The starting design is a 73-residue minibinder of three helices, modelled against a bacterial serine acetyltransferase. It lies across a largely helical, hydrophobic surface near the target's N-terminus.

Target sequence: MRSVFERIREDFETHERDAWRQGFWALVVYRFGVWRYGVRSRWVRKPLSFVYRISRLAVQVLTGIDLPCEARIGRRLRIDHFGSLIVSGDTVIGDDCVLRHGVTLGLRHTGVRGAPRLGDRVDVGAGAKILGPVRIGDDVAIGANAVVLCDVPDRSIAVGVPAAVKPRKERS

Starting design: GDDDDDDIDEEDLKAFEKFLQSDVFKEIIKFYIKVVNLFAGNGAGDISLEELKKLLKKFLKGFKMAVEYVEKN

The binder's first helix meets target Trp43, Val44 and Pro47, and its second runs past target Phe50, Val51, Ile54 and Leu62. The third extends from target Trp20 to Trp35 and Val39. All structures and binding effects described here come from computation and would need confirming by experiment. Each design makes a few swaps in the binder and is compared with the reference, the best design up to that point.

The first design combines D12N, E50K and L52Y. Binder Asp12 rests against target Trp43, Glu50 grazes target Trp20, and Leu52 contacts target Trp25. The variant's predicted hold on the target is weaker. Asn12 keeps its partner, Lys50 has none, and Tyr52 reaches both target Trp20 and Trp25. These contacts offer no clear explanation, and the swaps are dropped.

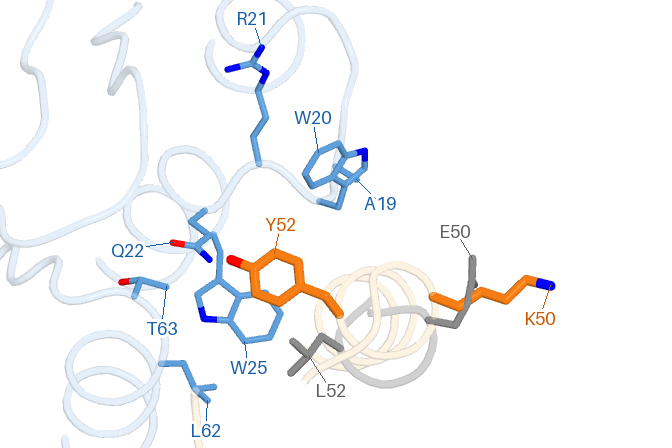
L52Y and E50K near target Trp20, Gln22 and Trp25, with old side chains gray, new ones orange and target residues blue. The close-ups each come from a single predicted structure, whose polar contacts are dashed; only those that persist from model to model count as bonds in the text.

The next design carries I8M, D12E and F31Y. Binder Ile8 has no lasting contact, Asp12 lies on target Trp43, and Phe31 only brushes target Ser55. Together the swaps are predicted to make it bind better. Met8 now meets target Trp43, while Glu12 sits loosely by target Arg42 and Trp43. Tyr31 settles against target Val51 and Ile54 and hydrogen-bonds to Ser55. A ring with a hydroxyl plausibly suits this greasy patch with its polar serine, though the credit cannot be divided. This design becomes the reference.

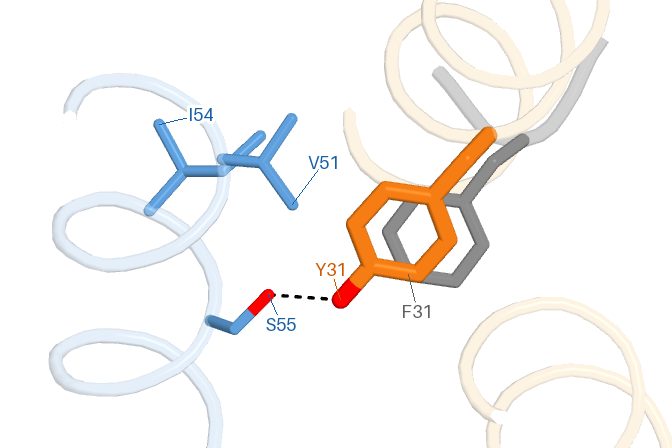
F31Y beside target Val51, Ile54 and Ser55.

D7S, L49I and F59W follow. Binder Asp7 is free of the target, Leu49 touches target Trp20, and Phe59 nestles among target Val28, Val29, Phe32, Val51 and Ser55. With these swaps, the binder is expected to hold less firmly. Ser7 remains free and Ile49 loses the tryptophan. Trp59 gains a hydrogen bond to target Ser55 but gives up Val51, and binder Phe39 leaves target Ala58 and Leu62. The larger ring may fit poorly enough to shift the neighbouring helix. The reference stands.

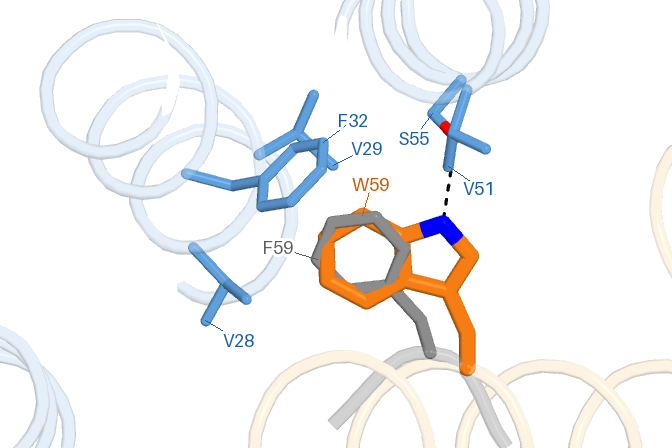
F59W among target Val28, Val29, Phe32, Val51 and Ser55.

Another design pairs K61S, at a position with no persistent contact, with V70H, where the valine meets target Trp35 and Val39. Against the reference, the pair lowers computed affinity. Ser61 stays off the target and His70 keeps the valine's partners, so the contacts leave the loss unexplained. Serine's weaker preference for helices could contribute. Neither swap is kept.

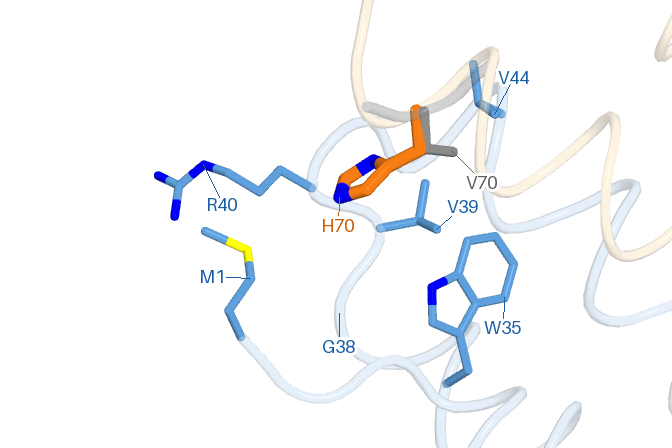
V70H near target Trp35, Val39 and Arg40.

E12I, L49F and F59L alter binder residues that respectively skim target Arg42 and Trp43, touch target Trp20, and fill the pocket around target Val28 and Phe32. The predicted verdict is a severely impaired binder. No reliable placement emerges, so new contacts cannot be read. Leucine may underfill the pocket, but either companion swap could also be responsible, and all are discarded.

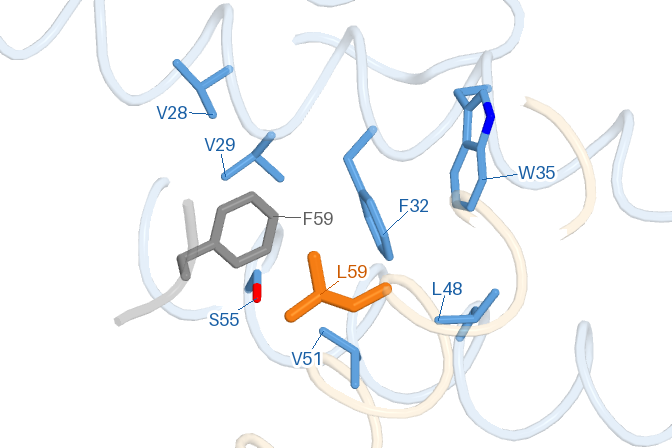
F59L by target Val28, Phe32 and Val51, with the variant superimposed on the earlier design's pose.

L60W and V70N both fall in the third helix, where Leu60 contacts target Val28 and Val70 contacts target Trp35 and Val39. In this variant, the modelled hold is stronger. Trp60 spreads over target Phe5, Ile8, Trp25 and Val28, while Asn70 retains the valine's neighbours. The broad indole probably covers hydrophobic surface beyond leucine's reach, although its effect is not isolated. Both swaps enter the reference.

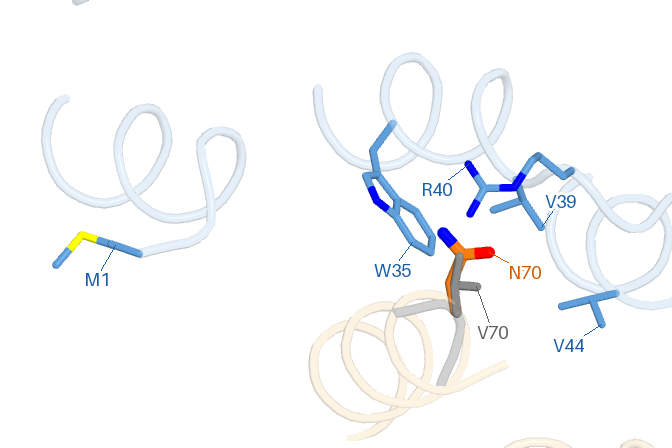
V70N near target Trp35, Val39 and Arg40.

A66L and E68F replace an alanine lying against target Trp35 and Leu48 and a glutamate in glancing contact with target Arg2. They are predicted to make the design bind far worse, and its position on the target becomes uncertain. The alanine may occupy a gap too tight for leucine, while phenylalanine removes a negative charge near the arginine. The reference is unchanged.

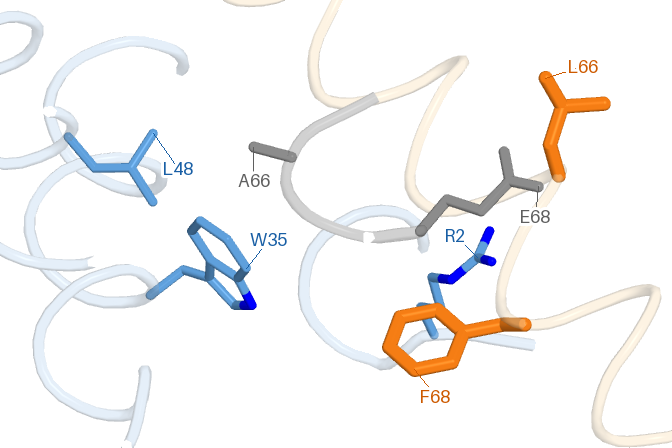
A66L and E68F near target Arg2, Trp35 and Leu48, with the variant overlaid on the earlier design's pose.

The following design joins Y31Q to K64V. Binder Tyr31 engages target Val51, Ile54 and Ser55, and Lys64 lies against target Phe5. With these swaps, the binder is expected to hold much less firmly. Val64 still meets the phenylalanine, but Gln31 makes no hydrogen bond and only grazes target Val51. Binder Phe39 also loses target Leu62. Removal of the tyrosine's ring and hydroxyl is the likelier cause, and the pair is set aside.

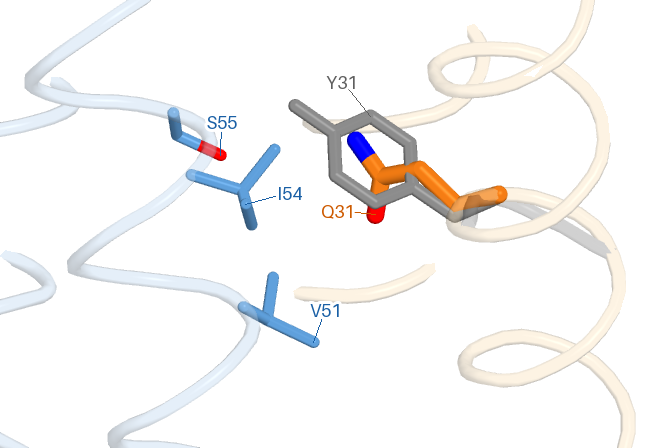
Y31Q beside target Val51, Ile54 and Ser55.

M8L, Y31K and K53P change the methionine on target Trp43, the same tyrosine, and a lysine on target Trp20. Relative to the reference, predicted affinity falls sharply, and no dependable binding arrangement is found. Lysine would bring charge to the tyrosine's mostly nonpolar site, and proline tends to break helices, so either could account for the result. None is retained.

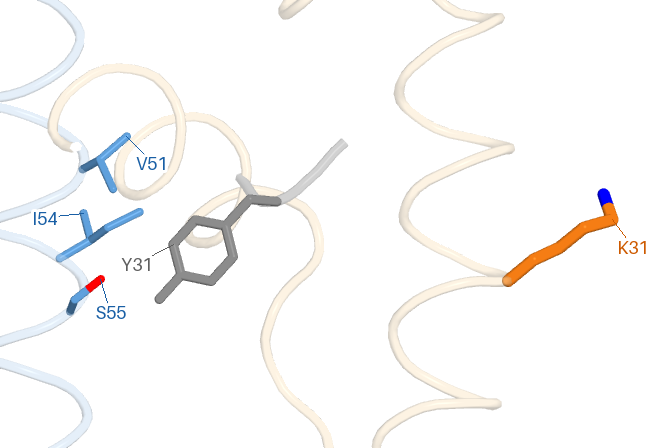
Y31K by target Val51, Ile54 and Ser55, with the variant placed on the earlier design's pose.

L49H and L56M come next. In the present reference, binder Leu49 has no stable partner, while Leu56 touches target Trp20 and Trp25. The computed verdict is an improved binder. His49 hydrogen-bonds to target Gln22 and contacts Phe82, and Met56 lies between target Trp25 and Val59. Binder Ile47 and Leu52 also pick up target Leu62. Histidine seems to supply a polar partner that leucine could not, and flexible methionine may follow the surface more closely. Both are carried forward.

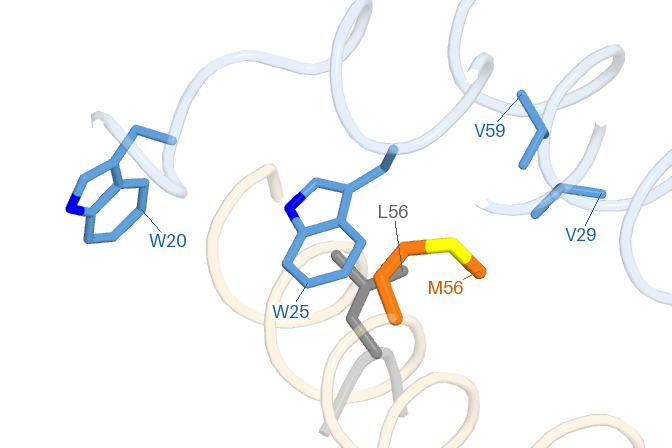
L56M among target Trp20, Trp25, Val29 and Val59.

G1S and N42K affect loop positions without sustained contacts, and accompany K53M, where the lysine touches target Ala19 and Trp20. The variant's predicted hold is stronger. Ser1 and Lys42 remain unengaged, whereas Met53 meets target Trp20 and Trp25, and binder His49 adds a hydrogen bond to the backbone of target Trp20. An uncharged chain probably suits these aromatic rings, though indirect help from the loop swaps is possible. This design is the new reference.

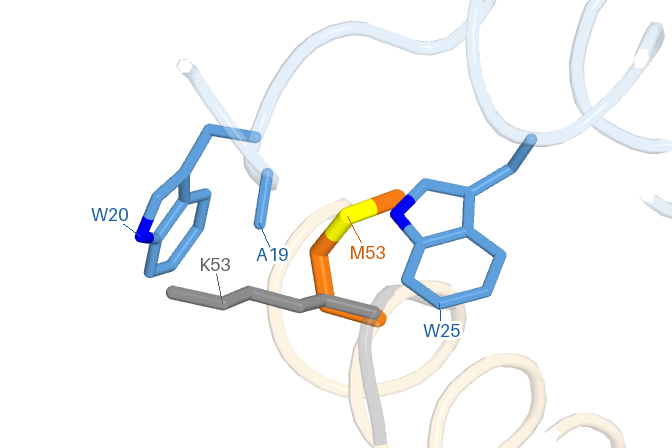
K53M beside target Ala19, Trp20 and Trp25.

M8F, F16W and F63G are then made together. Binder Met8 and Phe16 both contact target Trp43, and Phe63 is surrounded by target Val4, Phe5, Ile8, Val28, Phe32 and Trp35. The swaps are predicted to make it bind far worse, with no trustworthy model of the complex. Glycine would empty a hydrophobic pocket and loosen the helix, although crowding by the larger rings may also matter. The reference is kept.

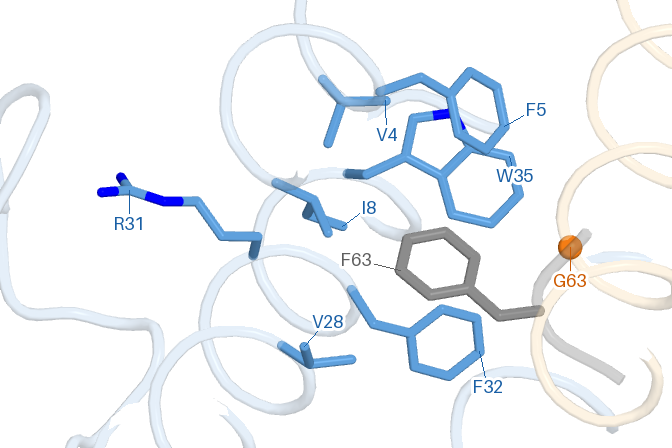
F63G amid target Val4, Phe5, Ile8, Val28, Phe32 and Trp35.

F39V and A44R replace a phenylalanine resting on target Ala58 and Leu62 and an alanine skimming target Val61 and Leu62. With them, the binder is expected to hold less firmly. Neither new residue maintains contact, though binder Tyr32 and Val35 gain target Ile54. Valine is probably too short, and arginine too polar, for this hydrophobic edge. Both are rejected.

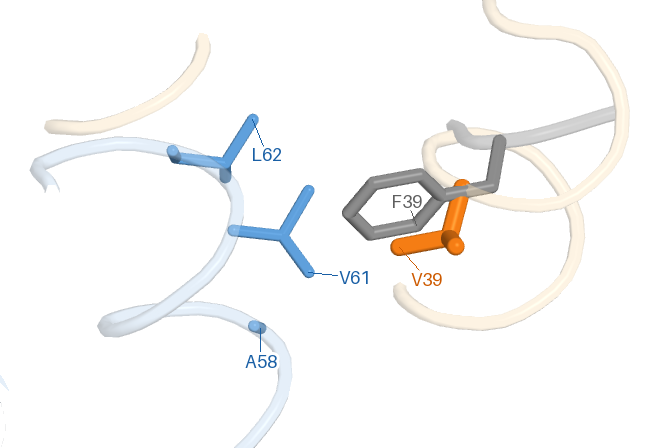
F39V near target Ala58, Val61 and Leu62.

In the design with E50I, A66W and E71F, the outgoing Glu50 touches target Trp20, Ala66 meets target Trp35 and Leu48, and Glu71 lightly contacts target Met1 and Arg2. From the reference baseline, computed affinity drops steeply, and the binder cannot be placed with confidence. As with A66L, extra bulk at position 66 is a suspect, but both designs also lose a glutamate near target Arg2. These swaps are not adopted.

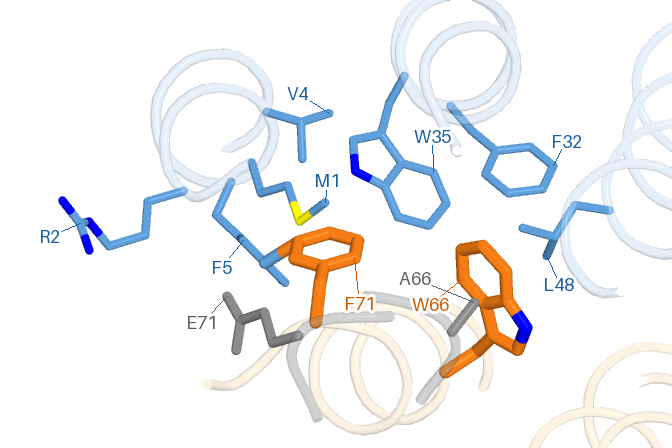
E71F and A66W near target Met1, Arg2, Trp35 and Leu48.

D6N, E50F and F59M change an aspartate brushing target Arg42 and Trp43, the glutamate on target Trp20, and the phenylalanine in the Val28 and Phe32 pocket of the target. The predicted verdict is an impaired binder. Asn6 disengages and Phe50 keeps the tryptophan. Met59 loses target Phe32 and only grazes the remaining pocket walls, suggesting that it lacks the ring's shape. The reference stays.

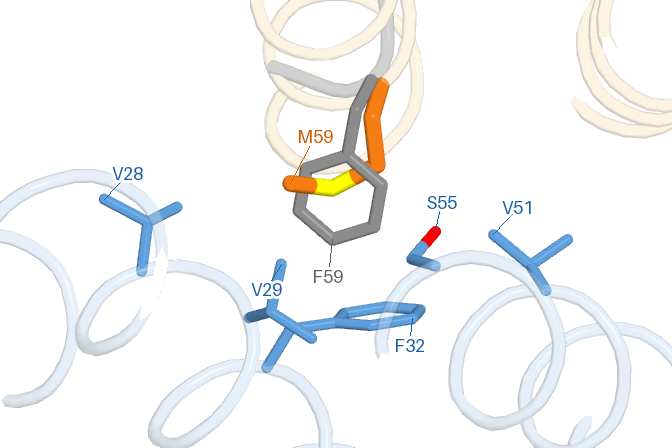
F59M among target Val28, Val29, Phe32, Val51 and Ser55.

The best design overall is therefore the one completed by G1S, N42K and K53M, which inherits I8M, D12E, F31Y, L49H, L56M, L60W and V70N. Its predicted binding is far better than that of the start, and its interface is modelled with confidence.

Final design: SDDDDDDMDEEELKAFEKFLQSDVFKEIIKYYIKVVNLFAGKGAGDISHEELMKLMKKFWKGFKMAVEYNEKN

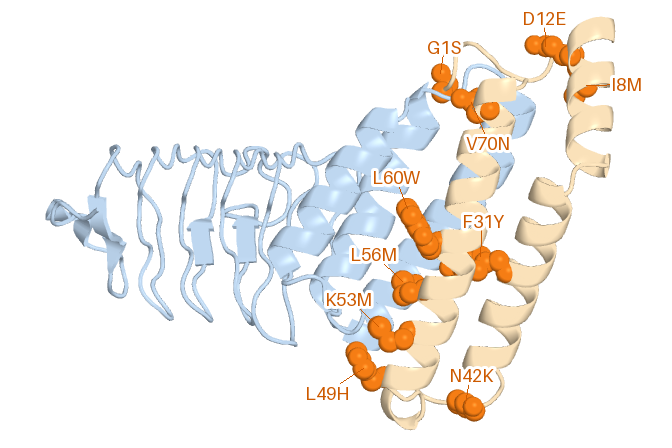
The final complex, with the target pale blue, the binder pale orange, and side chains that differ from the start as orange spheres.

Although no swap was tested alone, the predictions favor an aromatic core on the binder's third helix: phenylalanine at 59 and 63 in the pockets around target Val28 and Phe32, and tryptophan at 60 reaching target Phe5 and Trp25. Methionines at 53 and 56 suit the region of target Trp20 and Trp25. On the second helix, Tyr31 links hydrophobic contact to a hydrogen bond with target Ser55, and Phe39 covers target Leu62. At the margins, binder His49 bonds to target Gln22 and the Trp20 backbone, Glu12 forms a salt bridge with target Arg42, and Met8 and Phe16 rest on target Trp43. The predictions weigh against resizing Phe59, shrinking Phe39 or Phe63, replacing Tyr31 with a flexible polar chain, enlarging Ala66, or putting proline into the binder's third helix.